Nanobody design against a DnaB-like N-terminal domain

A helical phenylalanine, with a tiny glycine as its next neighbor, is the most distinctive residue of this site. It belongs to the target, a DNA helicase DnaB-like N-terminal domain-containing protein from an Acidobacteriota bacterium. All structures here are models, and every effect on binding is a computed estimate that has not been checked by experiment.

Target: MDEAERHLSTAEMERSLLAALCASALDPQTHAEILERLAVHTYANPDHKVIFGALLKMPRASAQHIRETLSARLTLLGFPDIDVEPIFELAPPSPERIRTLLHQLSR

Starting nanobody: EVQLAESGGGLVEPGGSLRLSCAASGRIDDIAGMGWGRQAPGKQRELVATIFVNGIIIYVDSVKGRFTISRDNAKNTVYLQMNSLKPEDTAVYYCNALTFSDLLPFERSWGQGTQVTVSS

Folding the sequences together gives this model.
Amino acid sequence: MDEAERHLSTAEMERSLLAALCASALDPQTHAEILERLAVHTYANPDHKVIFGALLKMPRASAQHIRETLSARLTLLGFPDIDVEPIFELAPPSPERIRTLLHQLSR
Amino acid sequence: EVQLAESGGGLVEPGGSLRLSCAASGRIDDIAGMGWGRQAPGKQRELVATIFVNGIIIYVDSVKGRFTISRDNAKNTVYLQMNSLKPEDTAVYYCNALTFSDLLPFERSWGQGTQVTVSS
Repeated sequence: MDEAERHLSTAEMERSLLAALCASALDPQTHAEILERLAVHTYANPDHKVIFGALLKMPRASAQHIRETLSARLTLLGFPDIDVEPIFELAPPSPERIRTLLHQLSR
Repeated sequence: EVQLAESGGGLVEPGGSLRLSCAASGRIDDIAGMGWGRQAPGKQRELVATIFVNGIIIYVDSVKGRFTISRDNAKNTVYLQMNSLKPEDTAVYYCNALTFSDLLPFERSWGQGTQVTVSS
């Protein structure tokens, strides 16, 4: 497969929405819609469910604060081996892309 | 297991106000959000308002600007202030709690409901 051509799996869609939750520029309505969708979602990657749970319980915070504290929070929850770097390596999706991802996961 | 106890429903004229309360007890540490749904006769239950533990709030469009959800963390209680009530708001209102943790199945727990009737 050409390096420039990729198919998004359910796990990749989960990762992209988690990256959006970690970004600092998300408007409150879109933030709430992501939370509602991911709360009812059946996760393809079980680490993503745990990461979502940690994010859902964090105060709304800057991207830098989330990056600095997320791994420690996961360790306190009993998951010291979850690697959060794939979330932070991904550029946050645009608002239009978020709408598409939310629709695709609702199917 | 989370138990939810609603109160505050009643009969009110159009334009009036009511305040609903819902106290949560039991396994409250796993609560990630609380809120309200409603079910009018012959209709599906709909979510009305949710407040997440991170402070984010969402409302259904039909109540924006009229209803306000708030939370008292010390009492594990959420409130729904309903102003400018319309006959279309007539429904049984159900408190709900969204529980989410690594050790528990995801679930939304519902209270027994409280009747709100808006009638001239």

Residues are numbered sequentially along each chain, with no antibody numbering scheme. Each step modifies the parent sequence, meaning the best design up to that point. The first parent has no reliable modeled position on the target.

1. F100Y, in CDR3, leaves the prediction about level. The replacement adds a hydroxyl to the aromatic ring, but neither version docks convincingly, so there are no contacts to compare. The parent sequence stays.

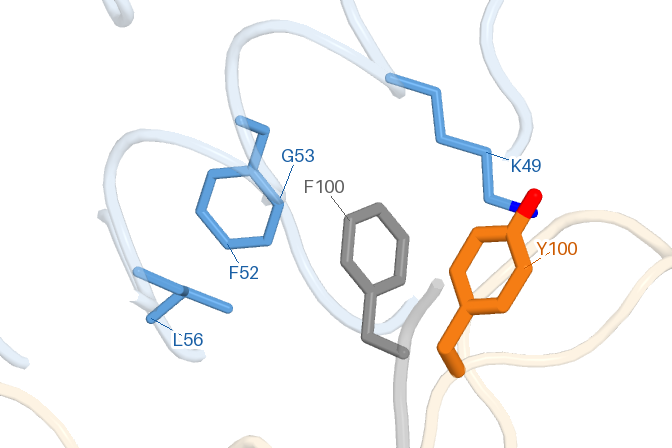
F100Y near target Lys49, Phe52, Gly53 and Leu56, with the old side chain gray, the new one orange and the target's residues blue. In every panel, a dashed line is a polar contact in that particular model; the text counts only contacts that most of the models share.

2. N54D in CDR2, together with F100Y and S101Q in CDR3, comes out behind in the prediction. The set adds a negative charge, a hydroxyl and a longer polar side chain. With the docking still uncertain, no contact explains the decline and no single replacement can be blamed. All three are dropped.

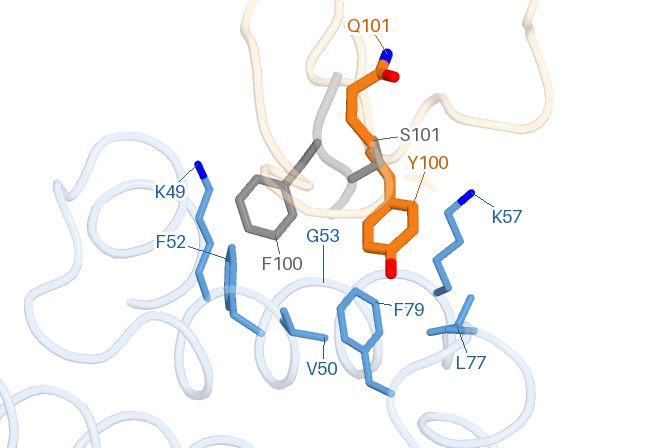
F100Y and S101Q near target Lys49, Val50, Phe52, Gly53 and Phe79.

3. With I56Y in CDR2, the nanobody is expected to be a stronger binder. The isoleucine version has no settled placement, whereas binder Tyr56 rests against target Pro28, His31, Ala32 and Leu35. A broad ring plausibly suits this largely nonpolar helical surface and helps locate the loop. I56Y joins the parent sequence.

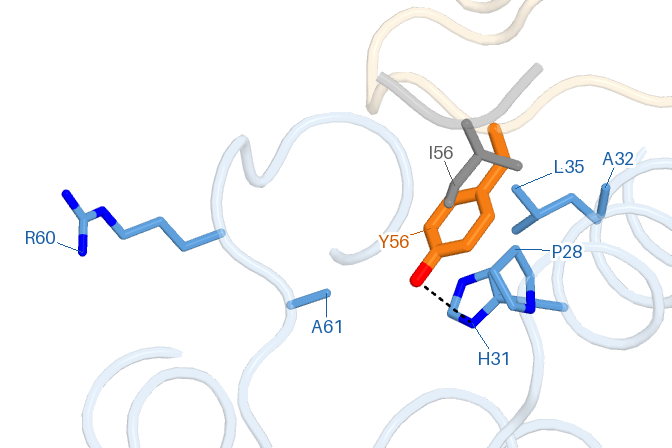
I56Y with target Pro28, His31, Ala32, Leu35, Arg60 and Ala61.

4. I58Q, also in CDR2, gives a weaker predicted binder. Binder Ile58 lies against target Ala32 and Glu33, and with glutamine the model no longer places the nanobody reliably. A long, flexible amide may be a poor substitute for that compact hydrocarbon contact. Ile58 stays for the next step.

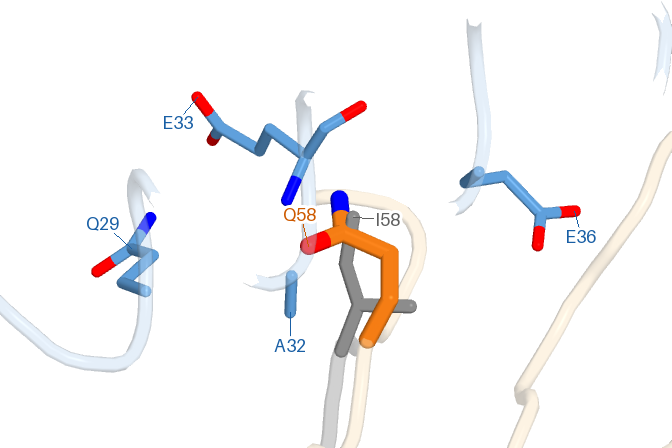
I58Q with target Gln29, Ala32, Glu33 and Glu36.

5. A32Q, in CDR1, falls behind in the prediction. The binder's Ala32 only grazes target Leu56, yet replacing it makes the whole docking uncertain. There may be little room for a larger polar group beside that leucine. The alanine is kept.

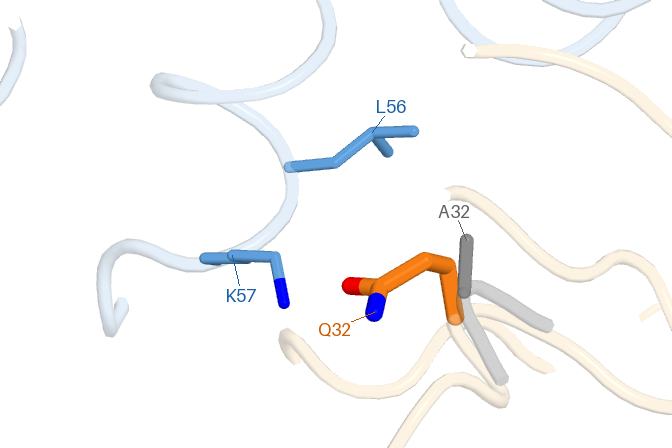
A32Q with target Leu56 and Lys57.

6. D30N in CDR1, combined with F100L and L104A in CDR3, makes no real difference to predicted binding. Binder Asn30 brushes target Lys57, where the aspartate had no lasting partner. Phe100 touches target Lys49 and Gly53, while Leu100 shifts to Gly53 and Lys57. Position 104 keeps its hydrogen bond to Lys49, which uses the binder's backbone and so needs no particular side chain. Binder Thr50 also gains a hydrogen bond to target Glu36. Gains and losses may cancel, and the set is not adopted.

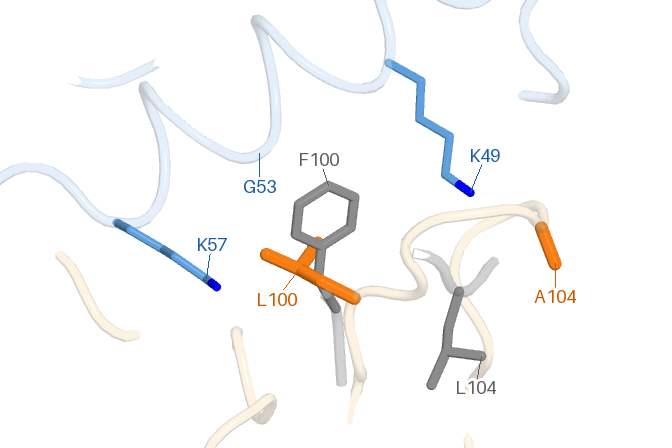
F100L and L104A with target Lys49, Gly53 and Lys57.

7. The R108K variant, changed in CDR3, is expected to be a weaker binder. Binder Arg108 forms a salt bridge with target Glu36, and the lysine version has no dependable docking despite carrying the same charge. Arginine's longer reach and flat guanidinium group probably fit this carboxylate better. Arg108 remains.

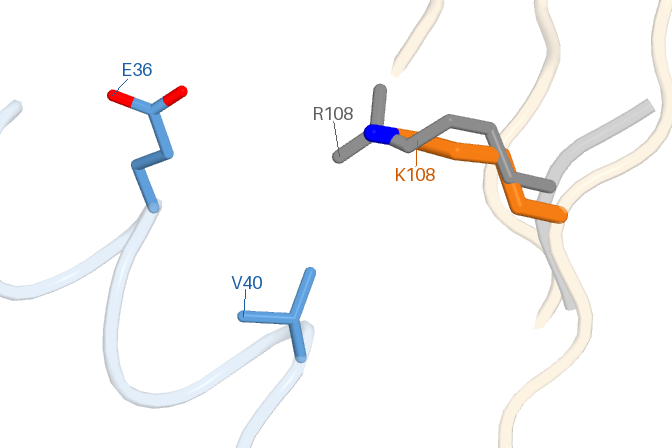
R108K with target Glu36 and Val40.

8. I57L, in CDR2, comes out behind in the prediction. Binder Ile57 makes only glancing contact with target Gln29 and Ala32, which hardly explains why leucine unsettles the docking. One possibility is that the beta-branched isoleucine helps hold the strand beside Tyr56 in shape. The replacement is discarded.

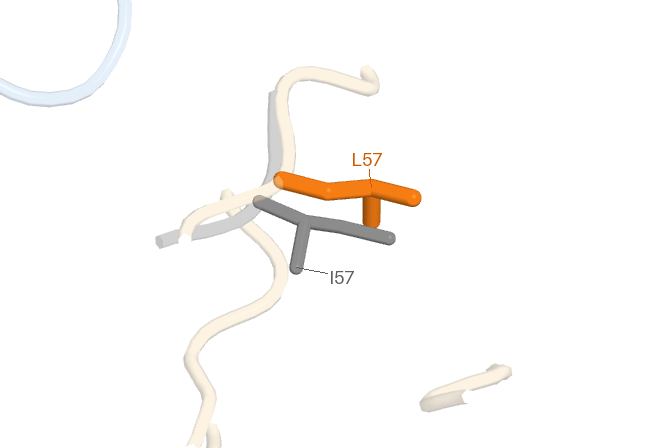
I57L, with no target residue close enough to be drawn.

9. F106P, in CDR3, comes out far ahead in the prediction. Binder Phe106 occupies the surface at target Ala39 and Phe52, whereas Pro106 sits against Val40. Binder Phe100 now takes over Ala39 and Phe52, and Leu98 gains contact with Val40. The likely reading is that the small, rigid proline clears space and shapes the loop so that a different ring can settle there. F106P is carried forward.

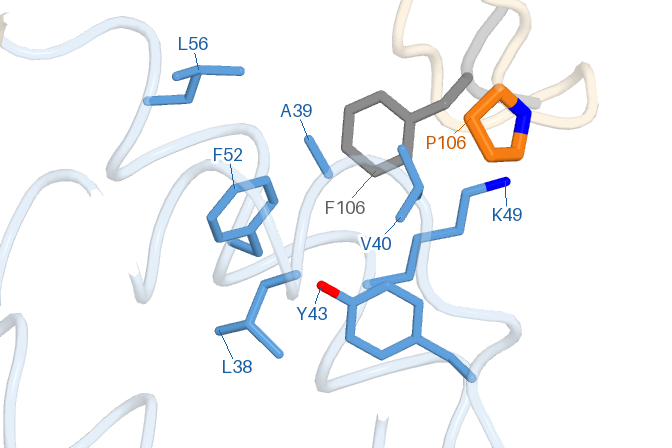
F106P with target Ala39, Val40, Lys49, Phe52 and Leu56.

10. P106M is expected to make a much weaker binder. Binder Met106 leaves target Val40 and reaches Ala39 and Phe52, just as the earlier phenylalanine did. Binder Phe100 loses Ala39 and Leu56, and Leu98 loses Val40. This supports the idea that a long hydrophobic side chain at 106 competes with Phe100, though the loss of proline's stiffness may also count. Pro106 stays.

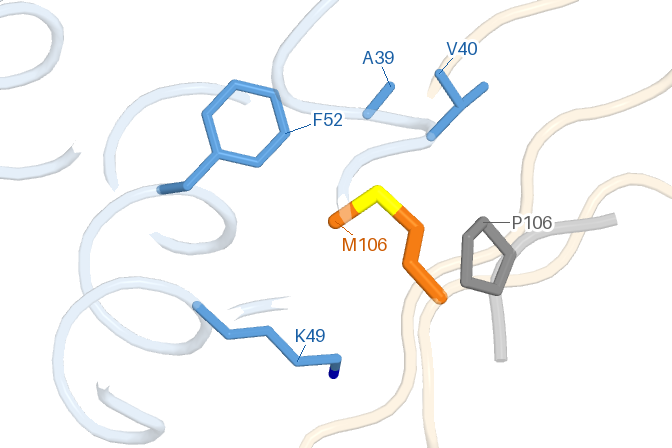
P106M with target Ala39, Val40, Lys49 and Phe52.

11. I58S in CDR2, with D102L and L103F in CDR3, yields a stronger predicted binder. Binder Asp102 touches only target Phe79, while Leu102 lies against Lys49, Val50 and Phe79 and hydrogen bonds to Lys49 through its backbone. Binder Leu104 gives up its own backbone bond to that lysine. Phe103 skims Lys49, where Leu103 had no stable contact. Ser58 retains only light contact with target Gln29 and Ala32, and binder Tyr56 gains contact with Ala32. Leucine looks well matched to the nonpolar patch, but the replacements arrive together and share the credit. All three enter the parent sequence.

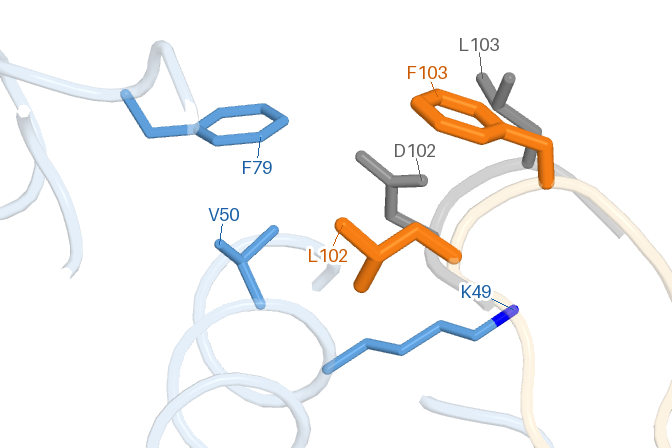
D102L and L103F with target Lys49, Val50 and Phe79.

12. F100L, this time alone, drops far behind in the prediction. Binder Phe100 now spans target Ala39, Lys49, Phe52, Gly53 and Leu56, and leucine retains only Phe52. Binder Leu102 also loses both its packing and its hydrogen bond with Lys49. New contacts, from binder Thr50 to target Glu36 and from binder Phe52 to target Leu56, do not compensate. The same replacement was tolerated within step 6, perhaps because the ring had not yet moved into this central position. Phe100 is retained.

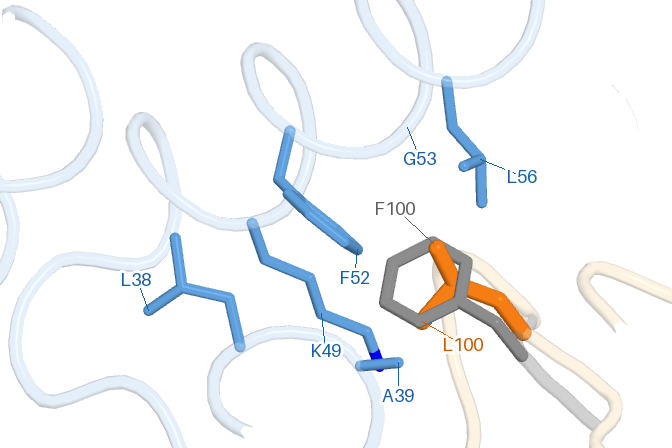
F100L with target Ala39, Lys49, Phe52, Gly53 and Leu56.

13. F100V is likewise expected to be a far weaker binder. Of the surface that the ring covers, valine reaches only target Ala39, and binder Leu102 again stops packing against Lys49. Binder Leu47 picks up target Glu36 and Pro106 picks up Ala39, without making up the loss. Hydrophobicity alone seems insufficient here, since both smaller side chains lack the ring's breadth. The parent is unchanged.

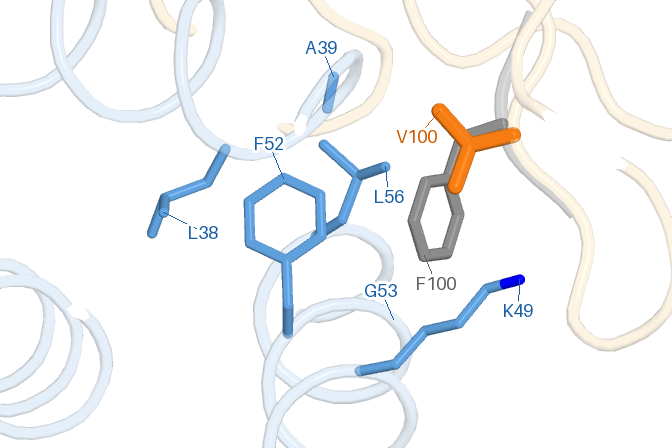
F100V with target Ala39, Lys49, Phe52, Gly53 and Leu56.

14. L98I, in CDR3, finishes roughly even in the prediction. Binder Leu98 contacts target Ala39 and Val40, while isoleucine leans toward Glu36 instead. Either isomer apparently finds useful surface along this helix. With nothing gained, Leu98 stays.

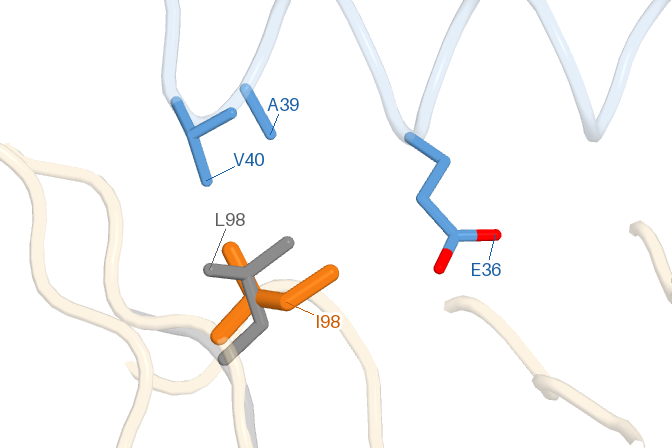
L98I with target Glu36, Ala39 and Val40.

15. After D29T in CDR1, predicted binding is essentially unchanged. Binder Asp29 has no persistent target contact, and threonine just reaches target Lys57. The position appears too peripheral for its charge to matter much. The parent keeps Asp29.

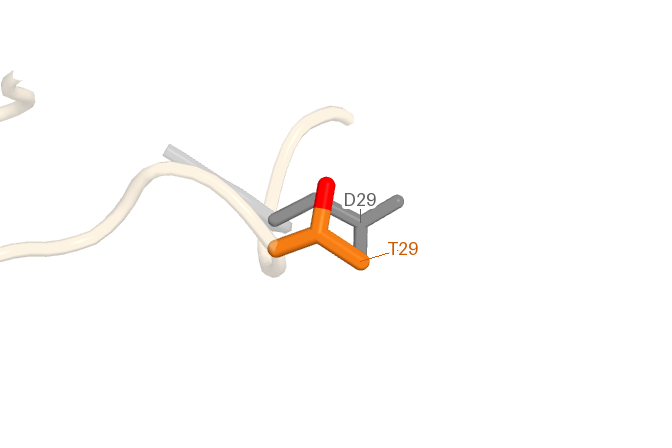
D29T, with no target residue near enough to appear.

16. L102G, in CDR3, puts the design well behind, with a large predicted loss. Glycine keeps none of the leucine's contacts with target Lys49, Val50 and Phe79, and even the backbone hydrogen bond to Lys49 disappears. The side chain probably holds the loop where that bond can form, and glycine's flexibility may add to the cost. Binder Thr50 again bonds to target Glu36, with no rescue. Leu102 is kept.

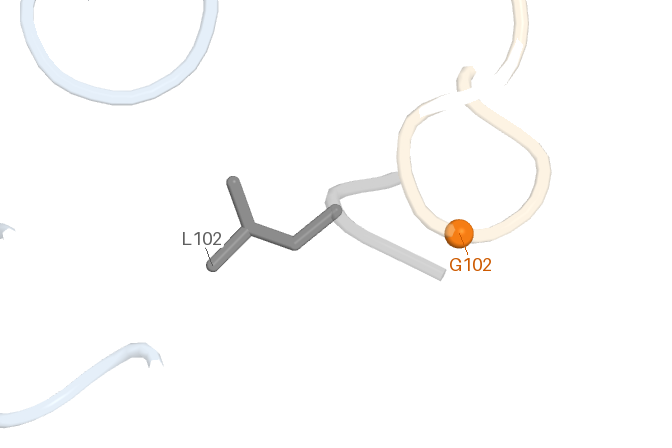
L102G, with the old binder laid onto the new pose and no target residue close enough to be drawn.

17. Y56P, in CDR2, is expected to bind about as well as its parent. Binder Pro56 keeps target His31, Ala32 and Leu35 but gives up the tyrosine's contacts with Pro28 and Arg60. An aromatic is therefore not essential, and proline's rigidity may offset its smaller surface. The contacts do not explain why the original isoleucine does less well. Tyr56 stays.

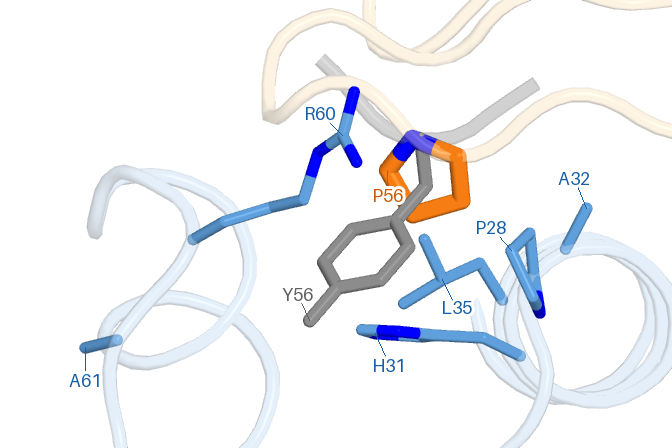
Y56P with target Pro28, His31, Ala32, Leu35 and Arg60.

The best design overall is the one from step 11, carrying I56Y, I58S, D102L, L103F and F106P. It comes out far ahead of the start in the prediction, with a confidently modeled interface.

Final nanobody: EVQLAESGGGLVEPGGSLRLSCAASGRIDDIAGMGWGRQAPGKQRELVATIFVNGYISYVDSVKGRFTISRDNAKNTVYLQMNSLKPEDTAVYYCNALTFSLFLPPERSWGQGTQVTVSS

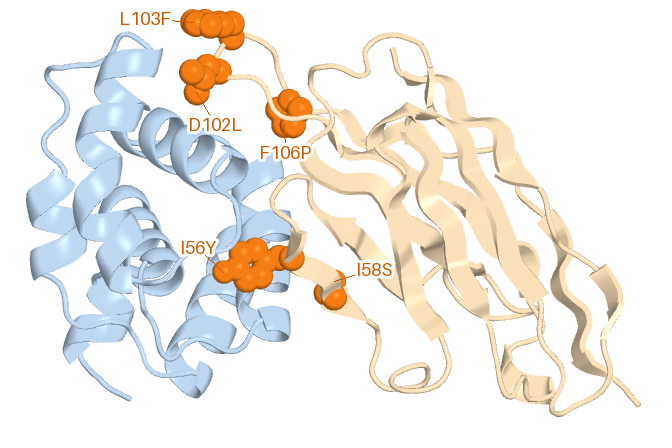
The final complex, with the target pale blue, the binder pale orange and the side chains that differ from the start as orange spheres.

For this target, the predictions favor a mostly nonpolar interface centered on CDR3. Binder position 100 needs a broad ring, here phenylalanine, across target Ala39, Lys49, Phe52, Gly53 and Leu56, with a compact proline at 106 that leaves it room. Leucine at 102 covers target Val50 and Phe79 while the backbone of 101 and 102 hydrogen bonds to Lys49. Position 98 accepts leucine or isoleucine, and arginine is preferred at 108 opposite target Glu36.

In CDR2, the models favor tyrosine or proline at 56 against target His31, Ala32 and Leu35. The final model also has binder Phe52 against target Ala32, Leu35 and Glu36, binder Ala32, Val53 and Asn54 around target Leu56, and a backbone bond from Asn54 to target Arg60, although Phe52 and Val53 are never varied. The binder replacements that the predictions disfavor are smaller aliphatic residues at 100 once the ring is seated, long hydrophobic ones at 106, glycine at 102, lysine at 108, leucine at 57, and glutamine at 32 or 58.